Editing a nanobody against a ribbon-helix-helix protein

The starting design was a nanobody set against a ribbon-helix-helix domain-containing protein, with its CDR2 loop lying along a target strand and its CDR3 loop reaching a nearby helix and loop. All the structures and changes in binding described here came from computation, not experiment.

The target sequence: MCKLFIKADPALWESHTRSLRIDGMVTSVRLENFFWTTLDEIARRDSMNSVQLIAKLYNESIDAGHDLGNFTSFLRVCCGRYLALQLSGDIPARADIPIAALDADSILDAEKVNYH

The starting nanobody, numbered sequentially along its chain: DVQLVESGGGLVQPGGSLRLSCAASGRTLSTAVTGWFRQAPGKAREFVVAILPENVSVDAVSLEGRFTISRDNAKNTVYLQINSLRPEDTAVYYCASSRGDPDFNVEDASEYDYWGQGTLVTVSS

In CDR2, S57 and D59 paired backbone to backbone with the target's R21 and S19, and D59 formed a salt bridge with R21. The binder's L52, V56 and V58 gathered around the target's helical V51. In CDR3, D103 and E107 made salt bridges with the target's R44 and R18. This design was the first template, the running best on which each round was built.

The first round, V106->W in CDR3, was predicted to bind far worse. The valine had only grazed the target's R18, and with tryptophan there was no reliable pose at all. The large ring may not have fitted beside the strand.

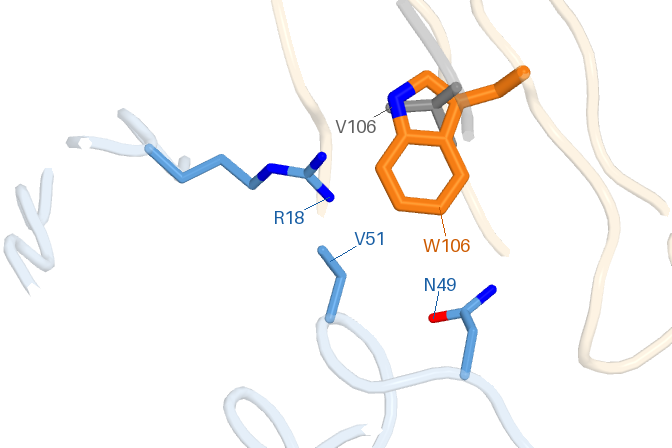
V106->W near the target's R18, N49 and V51, with the old side chain in gray, the new one in orange and target residues in blue. Here and below, any dashes link polar atoms that lie close in one sampled model; the text counts only contacts that most of the models share.

D59->E/D103->G, in CDR2 and CDR3, brought a predicted gain and became the template. The longer glutamate kept both the backbone bond to the target's S19 and the salt bridge to R21. Glycine gave up the salt bridge to the target's R44, while the binder's E107 picked up a hydrogen bond to the target's H16. The R44 bridge was apparently dispensable, though neither edit could be credited alone.

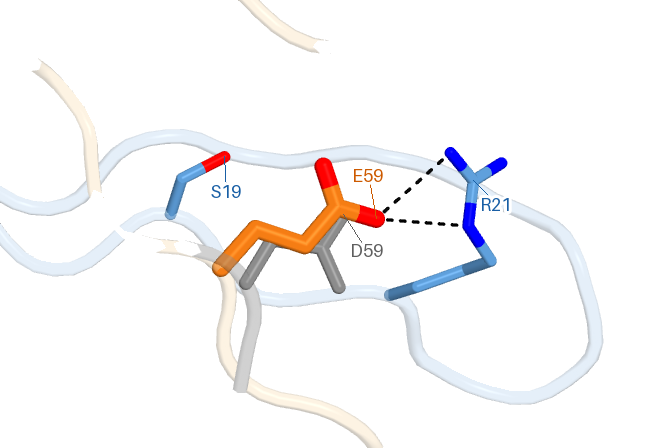
D59->E with the target's S19 and R21.

In CDR3, G100->Y/D101->P was predicted to weaken binding. Glycine had hydrogen-bonded to the target's N49 through its backbone. Tyrosine also bonded to N49 and lay against it and Q52, but proline lost the aspartate's faint touch on N49, and the binder's E107 let go of the target's H16. Removing a glycine and adding a proline may have restricted the loop too much.

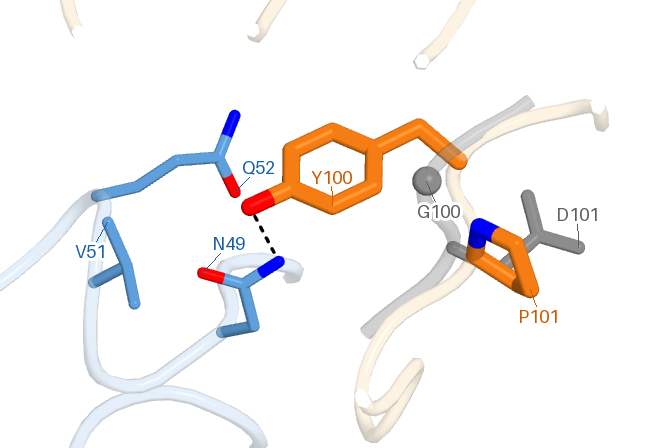
G100->Y/D101->P beside the target's N49, V51 and Q52.

With E59->Y/E107->S came a large predicted loss. These glutamates, in CDR2 and CDR3, had formed salt bridges with the target's R21 and R18, and without them no dependable pose emerged. Neither replacement carries a charge, which suggested that the strand's arginines needed at least one acidic partner.

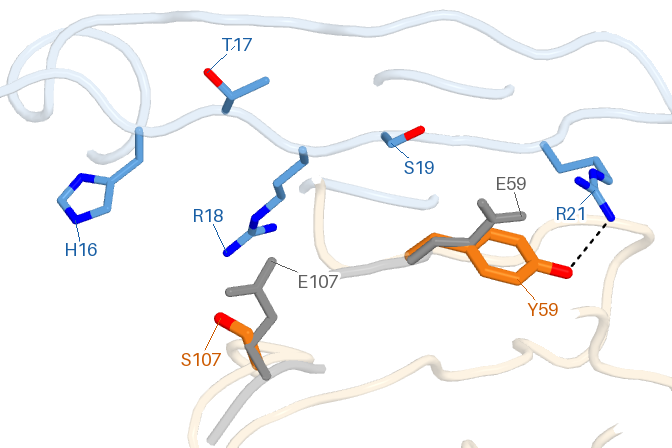
E59->Y/E107->S with the target's H16, T17, R18, S19 and R21.

The CDR2 edit N55->F was predicted to bind worse. The backbone bond to the target's D23 survived, but the ring found nothing to rest on, and the binder's E107 lost its salt bridge to the target's R18. A greasy side chain probably offered little beside an aspartate.

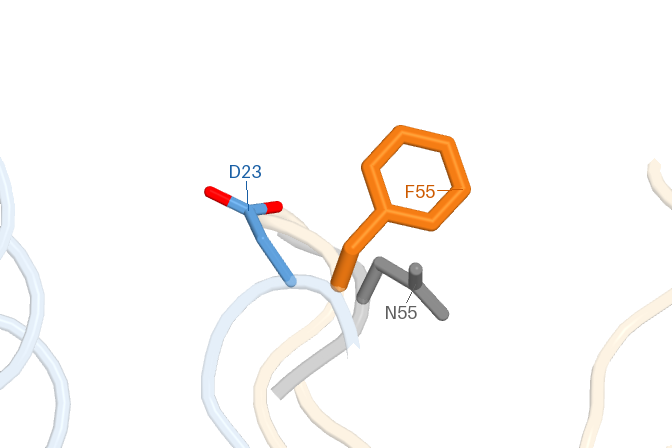
N55->F next to the target's D23.

V33->I, in CDR1, was predicted to strengthen binding and was carried forward. Valine had made no lasting contact, and isoleucine merely brushed the target's N49. Elsewhere, the binder's L52 settled against the target's Q52 and G103 gained a backbone bond to the target's M48, while P102 left the target's R44. The extra carbon may have helped indirectly, by adjusting the neighbouring loops.

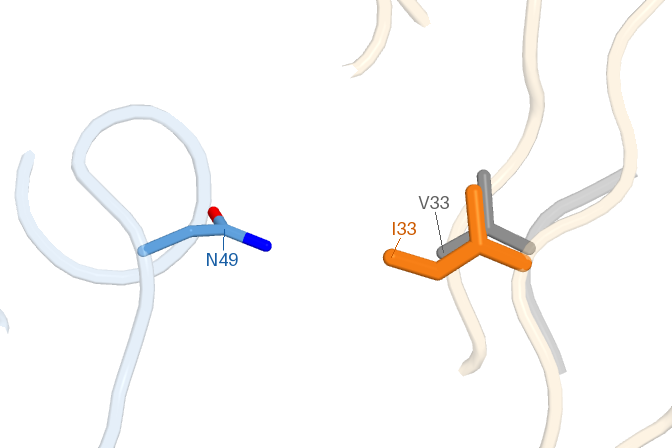
V33->I near the target's N49.

Back in CDR3, F104->D gave a predicted loss. Both side chains only skimmed the target's N49, and the binder even gained packing on the target's L20 and R44, so the contacts did not explain the result.

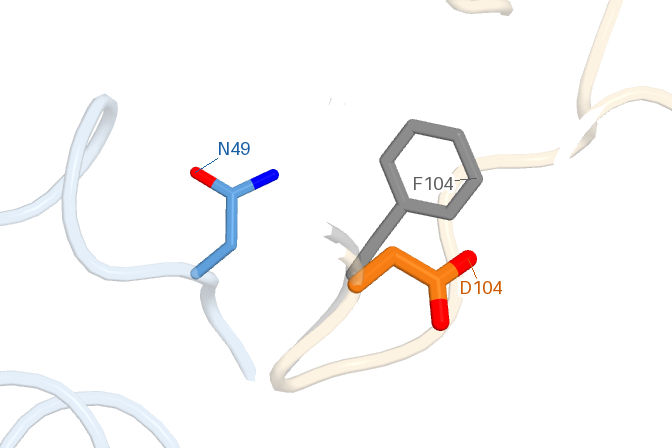
F104->D near the target's N49.

P102->L/F104->Y, also in CDR3, was predicted to bind much worse. Leucine lost the proline's packing on the target's S47, and the binder's G103 lost its backbone bond to the target's M48. Tyrosine leaned on the target's R44, which evidently did not compensate.

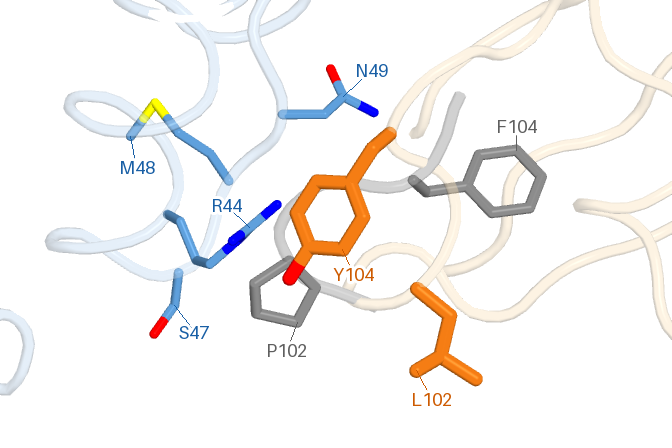
P102->L/F104->Y with the target's R44, S47, M48 and N49.

F104->Y alone was likewise predicted to weaken binding sharply, so the tyrosine could have accounted for the previous result. Like phenylalanine, it hardly met the target's N49, and the contacts gave no reason why one hydroxyl should cost so much. Together with the aspartate, it hinted that this position disliked polar groups.

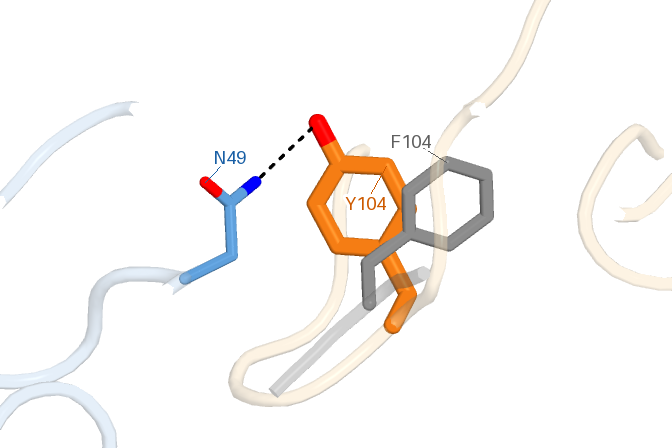
F104->Y near the target's N49.

In CDR2, V56->W/S57->W was a predicted loss. W56 kept the valine's packing on the target's I22 and A55, reached Q52 and hydrogen-bonded to D23. W57 kept the backbone pairing with the target's R21 and also lay against that residue. However, the binder's N55 lost its backbone bond to the target's D23, so the added bulk may have disturbed the edge of the pairing.

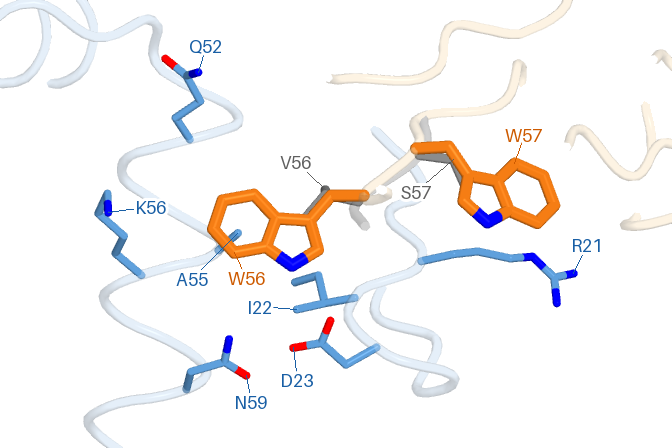
V56->W/S57->W among the target's R21, I22, D23, Q52, A55, K56 and N59.

L52->M/P102->L, in CDR2 and CDR3, was predicted to bind better and became the template. Methionine held on to the target's V51 but not Q52, and L102 lost the proline's contact with the target's S47. The pose shifted, giving up hydrogen bonds to the target's D23, M48 and R18. In exchange, the binder's E59 and framework T68 packed against the target's R21, and D101 bonded to the target's N49.

Most strikingly, the binder's F104 now nestled among the target's R18, L20, W36, S50, V51 and I54, a largely hydrophobic pocket between strand and helices. Burying that ring plausibly drove the gain. Losing the proline may have freed the loop, but the two edits were not separated on this template.

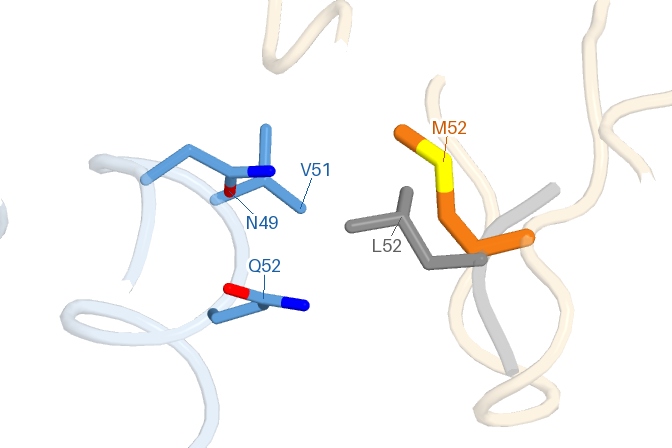
L52->M with the target's N49, V51 and Q52.

For V58->E in CDR2, the prediction was a heavy loss. Valine had rested on the target's V51, whereas glutamate lay against R18 and L20 and formed a salt bridge with R18. The pose moved, the binder's E59 lost its salt bridge to the target's R21, and T68 came away from that arginine too. A charge seemed poorly suited to this hydrophobic spot, even with a partner available.

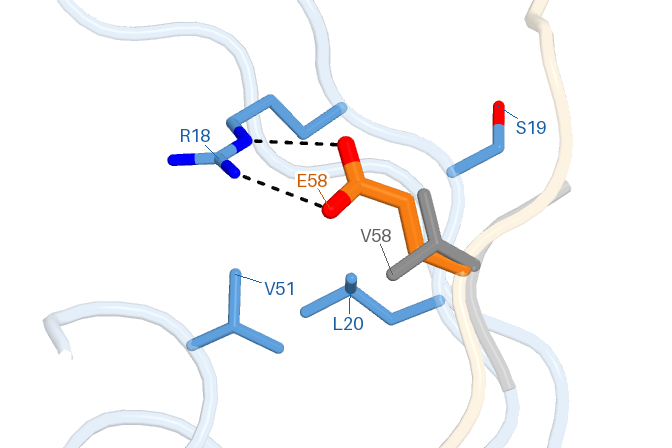
V58->E beside the target's R18, S19, L20 and V51.

The CDR3 pair G103->N/F104->H was predicted to bind worse. Where glycine had made only glancing contact, asparagine gained a backbone hydrogen bond to the target's N49. Histidine, though, sat against the target's R44, outside the pocket that phenylalanine had filled. The pose shifted and the binder's D101 lost its bond to the target's N49. The more polar ring was probably a poor match for the pocket, although the glycine may also have mattered.

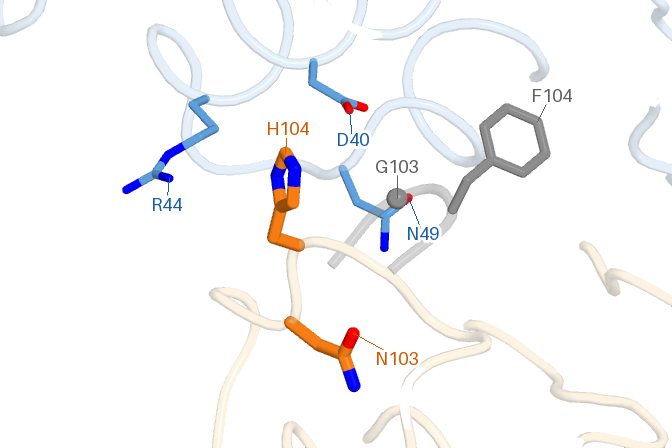
G103->N/F104->H with the target's D40, R44 and N49, the old binder laid onto the new pose.

E59->D/D101->N, in CDR2 and CDR3, was predicted to weaken binding. Aspartate kept the bonds to the target's S19 and R21, and asparagine still bonded to N49, but the binder's residues 59 and 68 both stopped packing on the target's R21. This fitted a preference for the longer glutamate, without ruling out a cost from the lost charge at 101.

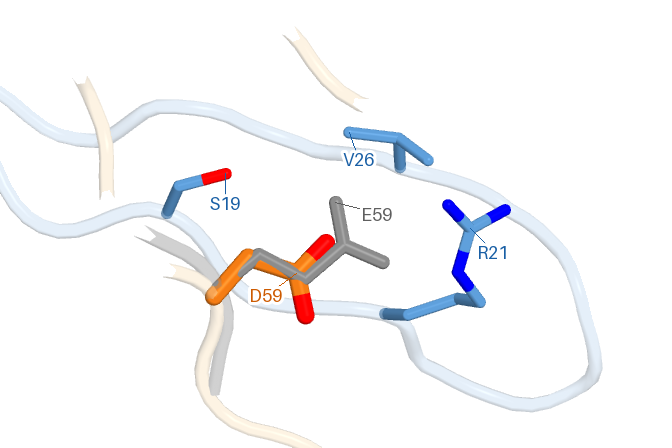
E59->D with the target's S19, R21 and V26.

E54->D/F104->A produced a large predicted loss. In CDR2, E54 had hydrogen-bonded to and lain against the target's Q52, which the shorter aspartate scarcely reached. Alanine left the pocket unfilled and only brushed the target's N49, while the binder's packing on R21 and its D101 bond to N49 also went. Losing the buried ring was the likelier cause, though both edits removed contacts.

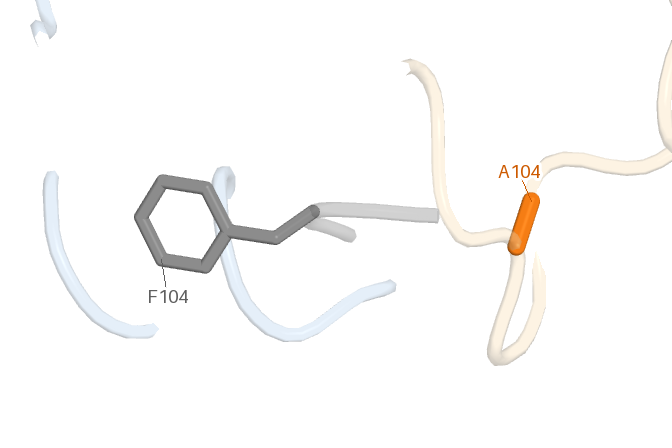
F104->A, with the old binder laid onto the new pose and no target residue close enough to draw.

The best design overall was the template from round eleven, carrying V33->I/L52->M/D59->E/P102->L/D103->G. It was predicted to bind far better than the start, with a confidently modelled interface.

Its sequence: DVQLVESGGGLVQPGGSLRLSCAASGRTLSTAITGWFRQAPGKAREFVVAIMPENVSVEAVSLEGRFTISRDNAKNTVYLQINSLRPEDTAVYYCASSRGDLGFNVEDASEYDYWGQGTLVTVSS

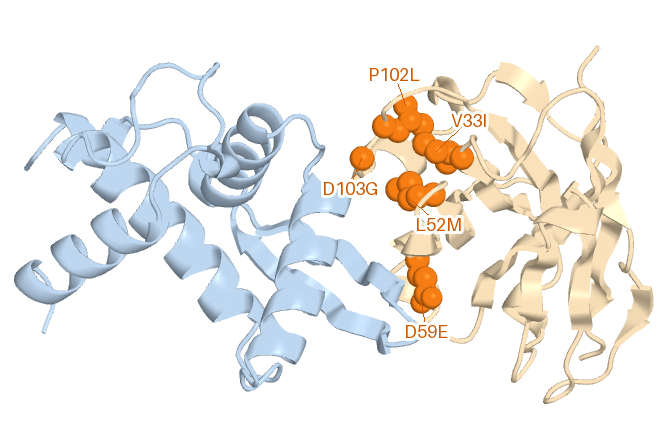
The final complex, with the target in pale blue, the binder in pale orange and side chains that differ from the start as orange spheres.

For this target, the predictions favored backbone pairing from binder positions 57 and 59 to the target's R21 and S19, with glutamates at 59 and 107 to meet R21 and R18. They favored phenylalanine at binder position 104, filling the pocket around the target's L20, W36, V51 and I54, and modest hydrophobic side chains at 52, 56 and 58 against the target's V51 and A55. The binder's E54 and D101 supplied hydrogen bonds to the target's Q52 and N49, while isoleucine at 33 seemed to help indirectly.

The predictions went against polar or small replacements at 104, a charge at 58, and removing the acids at 59 and 107 together. Every design that added an aromatic ring at 55, 56, 57, 100 or 106 was also predicted to bind worse, even when that ring made new contacts.